Target, a SpoIIAA family protein from Reinekea: MSQAEGAMSDVTVVVLPPRFDFQHHVVFTASYENFIANPTSSTLQLNFAQVTYLDTSALGMLMLLAKKNSASNASAGLVIVGAFGSCREMLEIANMSSYFDIR

Starting minibinder: MSIIELLKEFLKTGDPDDIAEYYDMGEKVIEELVKLRKDGDDDELEELRELFEEFNGKFLEIFEKKYFN

Modelled complex:
Amino acid sequence: MSQAEGAMSDVTVVVLPPRFDFQHHVVFTASYENFIANPTSSTLQLNFAQVTYLDTSALGMLMLLAKKNSASNASAGLVIVGAFGSCREMLEIANMSSYFDIR
Amino acid sequence: MSIIELLKEFLKTGDPDDIAEYYDMGEKVIEELVKLRKDGDDDELEELRELFEEFNGKFLEIFEKKYFN
Repeated sequence: MSQAEGAMSDVTVVVLPPRFDFQHHVVFTASYENFIANPTSSTLQLNFAQVTYLDTSALGMLMLLAKKNSASNASAGLVIVGAFGSCREMLEIANMSSYFDIR
Repeated sequence: MSIIELLKEFLKTGDPDDIAEYYDMGEKVIEELVKLRKDGDDDELEELRELFEEFNGKFLEIFEKKYFN
């Protein structure tokens, strides 16, 4: 199967934990920093399917990722998938669509 | 005092060394945005969303400075 038909070959996925807050900061940064430095795909996808809690500190972590990405040579596409319920509402209403394609 | 008025004052006078103040203000604004979305007052909703966009810019600067120098 060609790479053009496999969405996963053009996407790097970061799966977020059920509770996404500042305590996850080190793990979250580690999950994306190599991608930002040397992108292996055109898109970085944050999977929110397990996330049931996020707070204002998590918004800060997301915006920092977006800032680092925009400063990188390749400036990959940033995508959020799987967000639901109050977490999806918070992402949308807190203007995270300015930084991420929230699908 | 309305959340719009509180946020306007906060944007002028908020302490850039006090991240907890930013967490608190952010929570209040998000709660109000949820309420305005349900009530359907589009002018207030749009005004508060614009102010929160400015808040996010300031918050990111302070967040980065405090934790990532």

The site is mostly helical. Target F22, L59, G60, M61, M63, L64, M90, I93 and A94 form a nonpolar surface, accompanied by polar groups such as H25, T56, K67, E89 and the loop residues D55 and N95. The binder meets it with helices 2 and 3.

All structures and outcomes here come from a predictive model, not from measurement, and real binding may differ. Each candidate is compared with the parent sequence, the best design up to that point. Residues belong to the binder unless marked as the target's.

## Candidate 1

Problem: What do L6Q in helix 1 and I30V in helix 2 do?

Solution: The calculation disfavors them. Position 6 stays off the interface, and V30 still meets target M90, as I30 does. The contacts leave the loss unexplained.

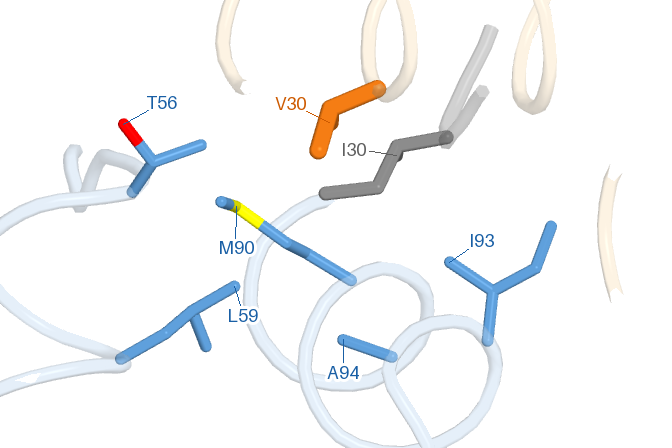
I30V near target M90 and I93, with the old side chain gray, the new one orange and target residues blue. These views use one predicted model apiece and draw its polar contacts as dashes; only those that persist from model to model count as bonds in the text.

## Candidate 2

Problem: How do V34M in helix 2 and Y67F in helix 3 fare?

Solution: They come out ahead in the prediction and are kept. V34 reaches only target E89, while the longer methionine adds target M90 and I93, plausibly burying more nonpolar surface. Position 67 stays against target F22, and E27 gains hydrogen bonding to target T56.

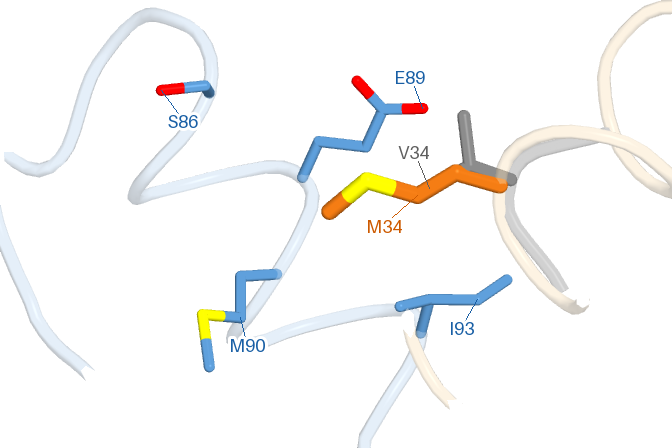
V34M beside target E89, M90 and I93.

## Candidate 3

Problem: What follows from E53D, G57N and F67Q, all in helix 3?

Solution: Predicted binding is about unchanged, so the parent sequence stays. Q67 keeps target F22, adds target L64 and hydrogen-bonds to target H25, but F68 loses those last two partners, perhaps cancelling the gain. D53 still bonds to target N95, and N57 only grazes target Y99.

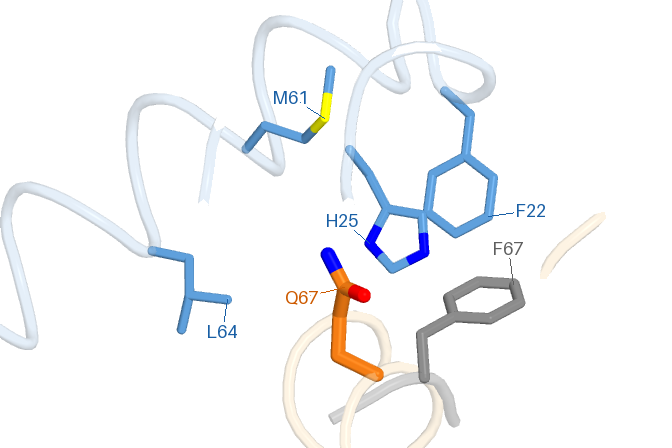
F67Q among target F22, H25 and L64.

## Candidate 4

Problem: What if E53D is paired with I30L?

Solution: This is a better predicted binder and becomes the parent sequence. Leucine extends position 30 from target M90 to target T56 and L59, suggesting that its branching suits this largely nonpolar patch. D53 preserves the glutamate's contacts with target N95, and F52 gains target L59.

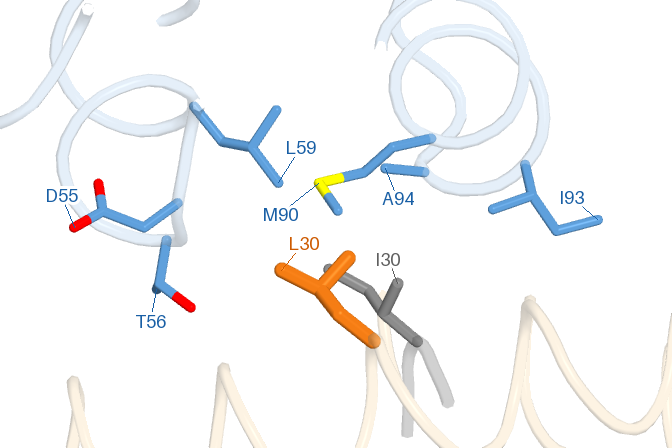
I30L near target T56, L59 and M90.

## Candidate 5

Problem: How does helix 3 respond to L60V and E64Q?

Solution: The pair is predicted to destabilize the complex greatly and is dropped. L60 spans target M63, L64 and K67, whereas the shorter valine reaches only the methionine. Neutral Q64 forfeits the salt bridge to target K67. Either loss could be responsible.

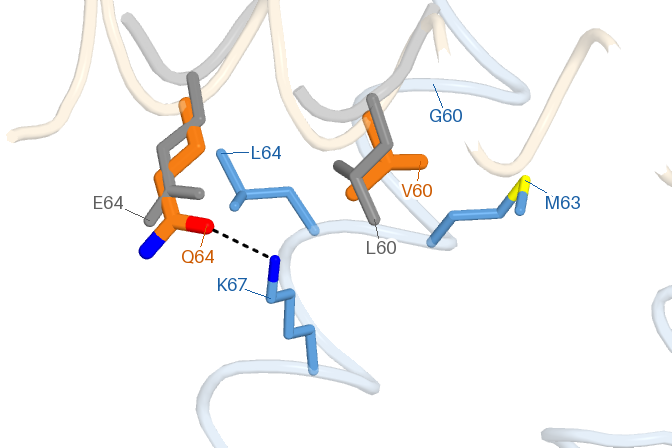
L60V and E64Q facing target M63, L64 and K67.

## Candidate 6

Problem: What happens with D39N in helix 2 and F67Q?

Solution: The calculation favors them, and both carry forward. Position 39 has no stable target contact before or after, and Q67 lies against target F22 as the ring does. Y23 gains target T56 and E27 loses contact with the like-charged target D55, but these shifts do not clearly explain the gain.

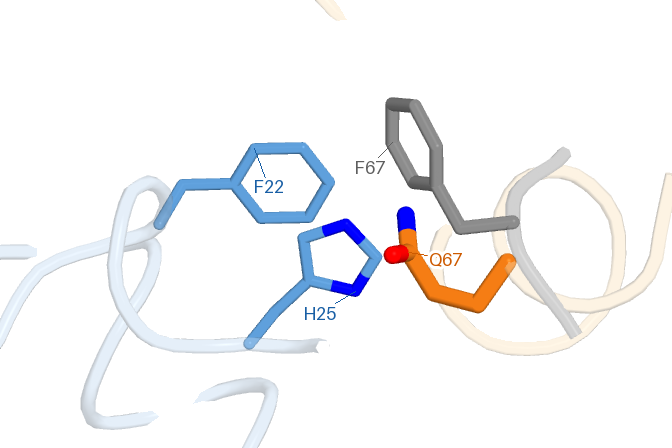
F67Q beside target F22 and H25.

## Candidate 7

Problem: What is the effect of E27D, L33A and F68Q?

Solution: Together they are predicted to stabilize the complex, giving a new parent sequence. D27 retains the hydrogen bonds to target T56 and remains near the negative target D55. A33 still touches target I93, Q68 gives up the ring's contact with target K68, and F55 gains target T56. No single substitution can be credited.

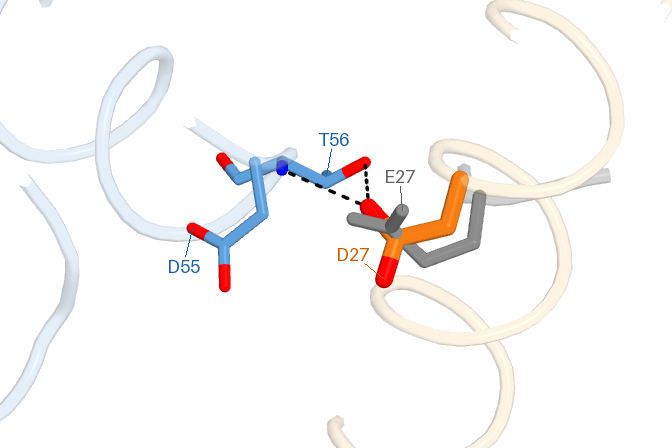
E27D next to target D55 and T56.

## Candidate 8

Problem: How do N56L and F63V in helix 3 compare with the parent sequence?

Solution: They come out behind in the prediction and are discarded. F63 covers target F22, G60, M61 and L64, while valine merely brushes target G60 and L64. A large ring probably fills the space over that glycine better. L56 trades a hydrogen bond to the target A94 backbone for nonpolar contact.

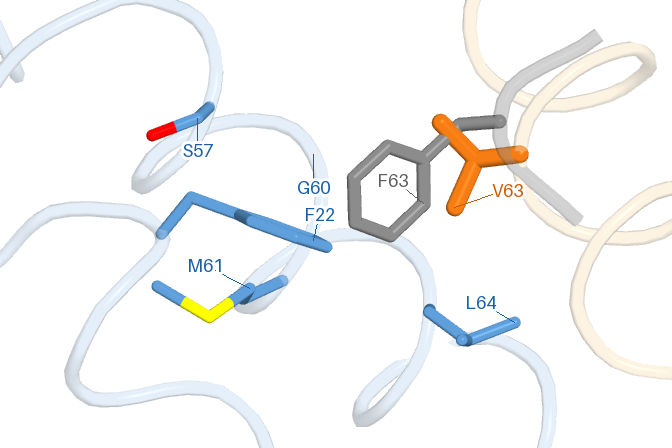
F63V over target F22, G60, M61 and L64.

## Candidate 9

Problem: What comes of Y23G in helix 2 with F55Q in helix 3?

Solution: This is a far poorer predicted binder and is not kept. In the parent sequence both rings rest against target T56, and Y23 also meets target S57. Without them the model cannot place the binder reliably. Lost aromatic packing or glycine's weak helix propensity may be the cause.

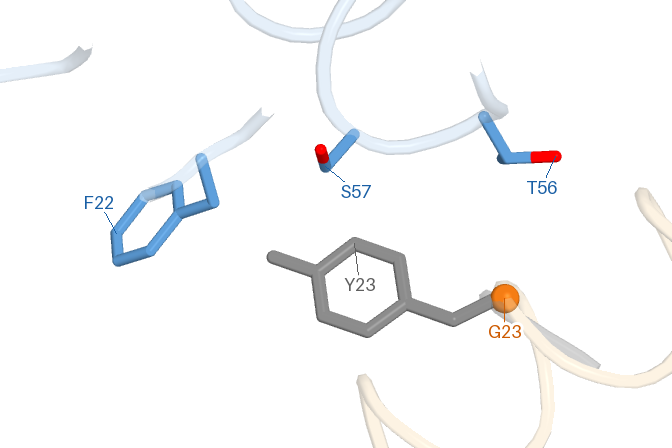
Y23G laid onto the earlier design's pose, near target T56 and S57.

## Candidate 10

Problem: Where do D27E and R37L in helix 2 lead?

Solution: The calculation strongly disfavors them, so neither stays. E27 still bonds to target T56 but now presses against target D55, which may add repulsion. L37 puts a nonpolar group in place of a positive one beside target E89. Since earlier parent sequences carry E27, glutamate alone is a doubtful explanation.

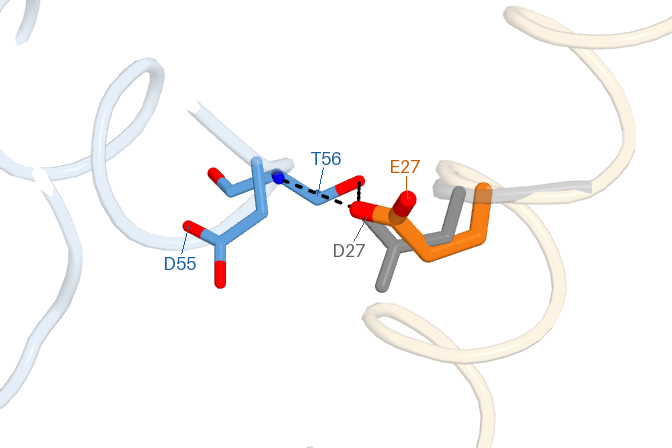
D27E beside target D55 and T56.

## Candidate 11

Problem: What do R49K, L60A and F63V do in helix 3?

Solution: They fall far behind in the prediction and are set aside. K49 keeps target I93 but lacks arginine's hydrogen bonds to target N95 and the target E92 backbone. V63 loses target G60 and M61, while A60 still touches target M63 and L64 with much less bulk. These losses probably add up.

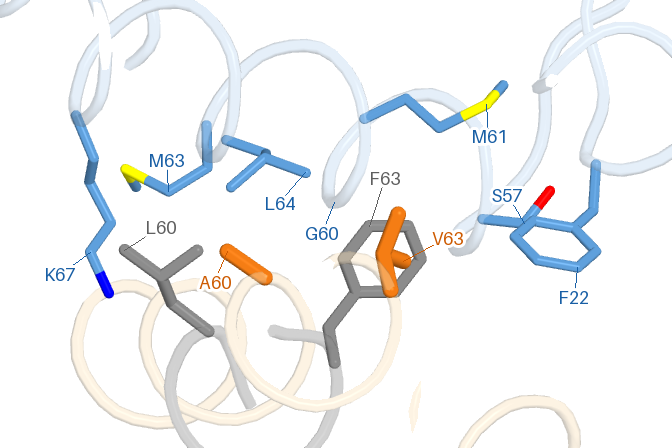
F63V and L60A facing target F22, G60, M61, M63 and L64.

## Candidate 12

Problem: How does N56L fare alongside G57N?

Solution: The prediction is roughly level, and the parent sequence stands. L56 loses the hydrogen bond to target A94 but nestles against that residue and target M63, which may compensate. N57 only skims the target. This points to F63V as the likelier cost in candidate 8.

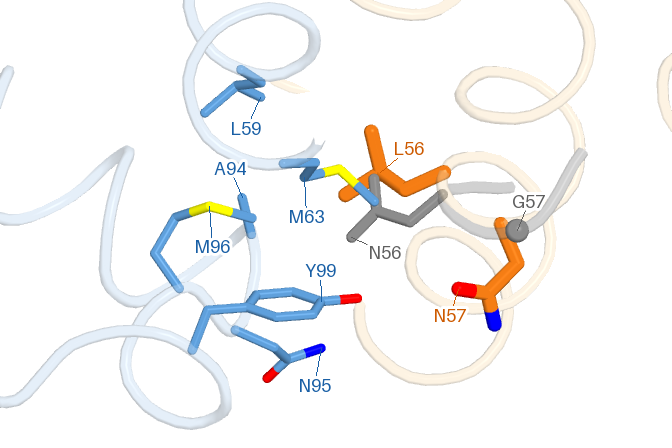
N56L and G57N near target M63, A94 and Y99.

## Candidate 13

Problem: What results from L45S and Q67L in helix 3?

Solution: The pair is predicted to destabilize the complex and is dropped. In the parent sequence, Q67 now hydrogen-bonds to target H25. Leucine touches target F22 and H25 but cannot form that bond. S45 loses a faint contact with target I93, and R49 loses hydrogen bonds to target E92 and N95, so the cause is uncertain.

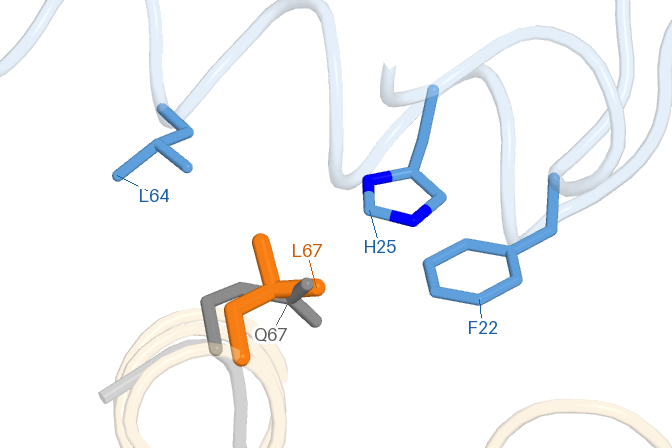
Q67L against target F22 and H25.

## Candidate 14

Problem: What about L45V and Q67E at the same positions?

Solution: The calculation shows no clear preference, leaving the parent sequence in place. Glutamate, like glutamine, can accept a hydrogen bond, and it keeps the one to target H25 while adding contact with target L64. V45 lets go of target I93 at little apparent cost.

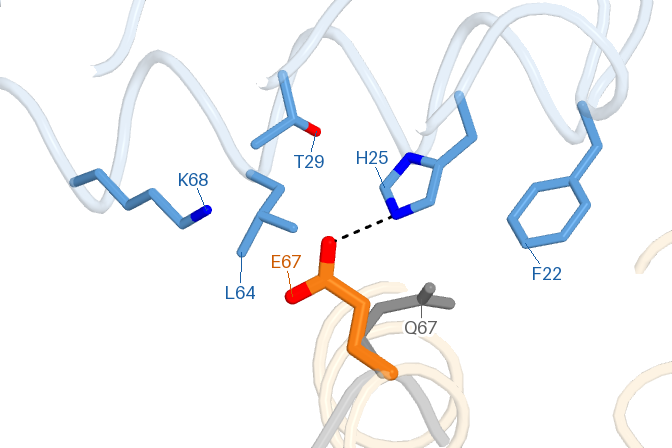
Q67E near target H25 and L64.

## Candidate 15

Problem: How do M34Q and N56D affect the design?

Solution: Predicted binding hardly moves, and neither is adopted. Position 34 shifts from target S86 and E89 to target M90. D56 keeps target M63 but has no side-chain donor for the target A94 backbone, suggesting again that this bond is dispensable.

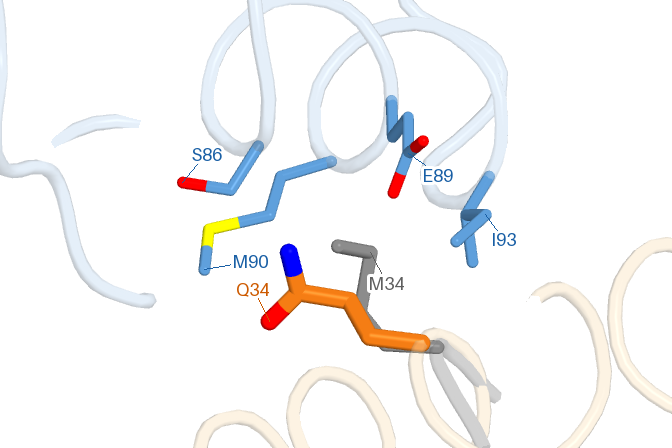
M34Q among target S86, E89 and M90.

## Candidate 16

Problem: What happens when L45F joins N56L and F63V?

Solution: The prediction is about even with the parent sequence, which is retained. V63 again loses target F22 and M61, and L56 again lies against target M63 and A94. F45 makes fuller contact with target I93 than leucine does. As the only difference from candidate 8, it appears to offset that candidate's deficit.

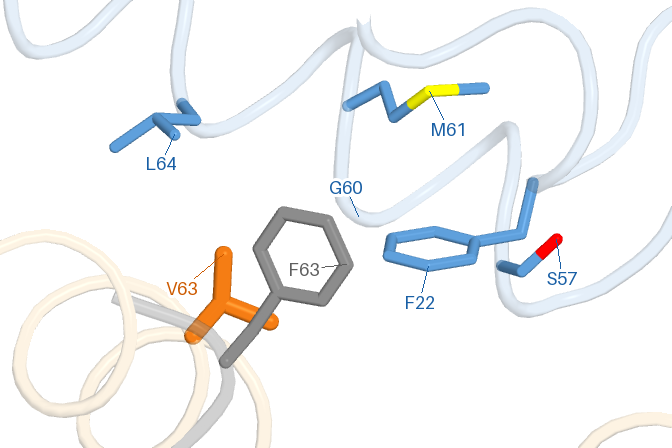
F63V facing target F22, G60, M61 and L64.

## Candidate 17

Problem: What do Y22V in helix 2 and F63E in helix 3 bring?

Solution: They yield a much poorer predicted binder and are discarded. No dependable bound arrangement emerges. Y22 only grazes target T56, whereas F63 sits in the nonpolar patch around target G60, so burying a charge there is the likelier problem.

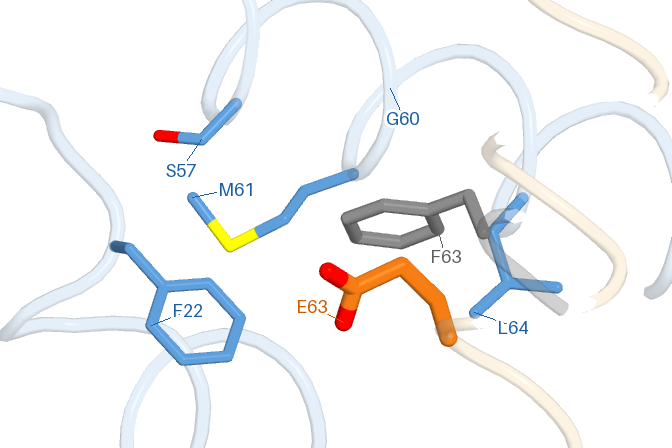
F63E near target F22, G60, M61 and L64.

## Candidate 18

Problem: How does D27E fare with N56P?

Solution: The pair is heavily disfavored by the calculation and is not kept. The binder's placement becomes uncertain, so the bonds from D27 to target T56 and from N56 to target A94 cannot be followed. Position 56 appears to tolerate leucine and aspartate, but proline lacks a backbone NH and probably disrupts helix 3. D27E may also contribute.

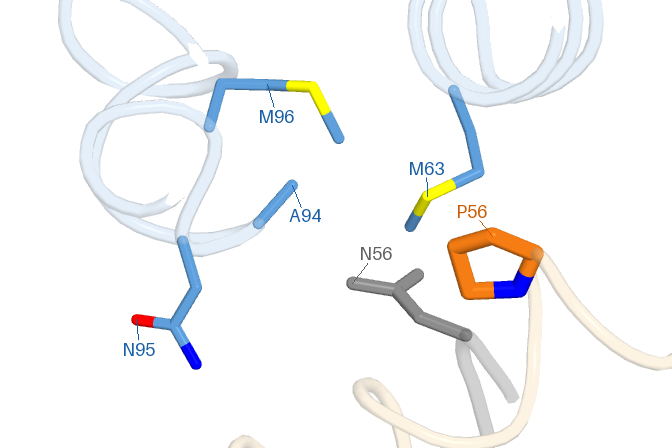
N56P near target M63 and A94.

## What this target asks of a binder

The best design is candidate 7, a far better predicted binder than the start, with a confidently modelled interface. It carries E27D, I30L, L33A, V34M, D39N, E53D, Y67Q and F68Q.

Final sequence: MSIIELLKEFLKTGDPDDIAEYYDMGDKVLEEAMKLRKNGDDDELEELRELFDEFNGKFLEIFEKKQQN

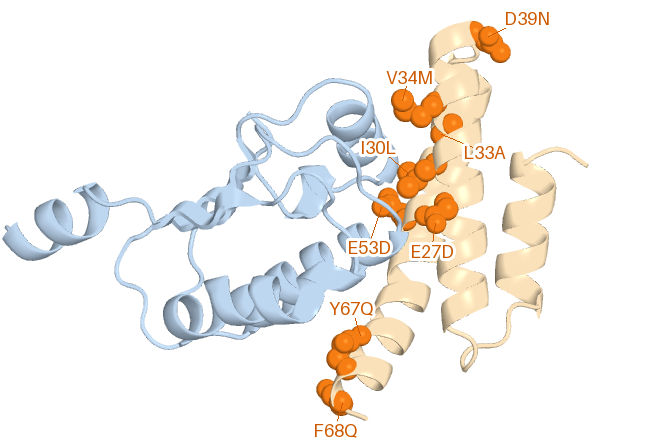
The whole final complex, with the target pale blue, the binder pale orange and side chains that differ from the start as orange spheres.

The predictions favor a nonpolar core: F63 and F59 over target G60, L60 against target M63 and L64, F52 by target L59 and A94, and L30 on target M90. They also favor keeping the rings of Y23 and F55 near target T56.

Around that core, they favor matched polar partners: D27 for target T56, R37 near target E89, R49 and D53 for target N95, E64 for target K67, and glutamine or glutamate at 67 for target H25. Positions 34 and 56 seem more permissive.

Because substitutions come in groups, individual effects remain inferences. The predictions argue against a charge at 63, proline at 56, stripping the rings from 23 and 55, and shrinking 60 or 63 without compensating contact elsewhere.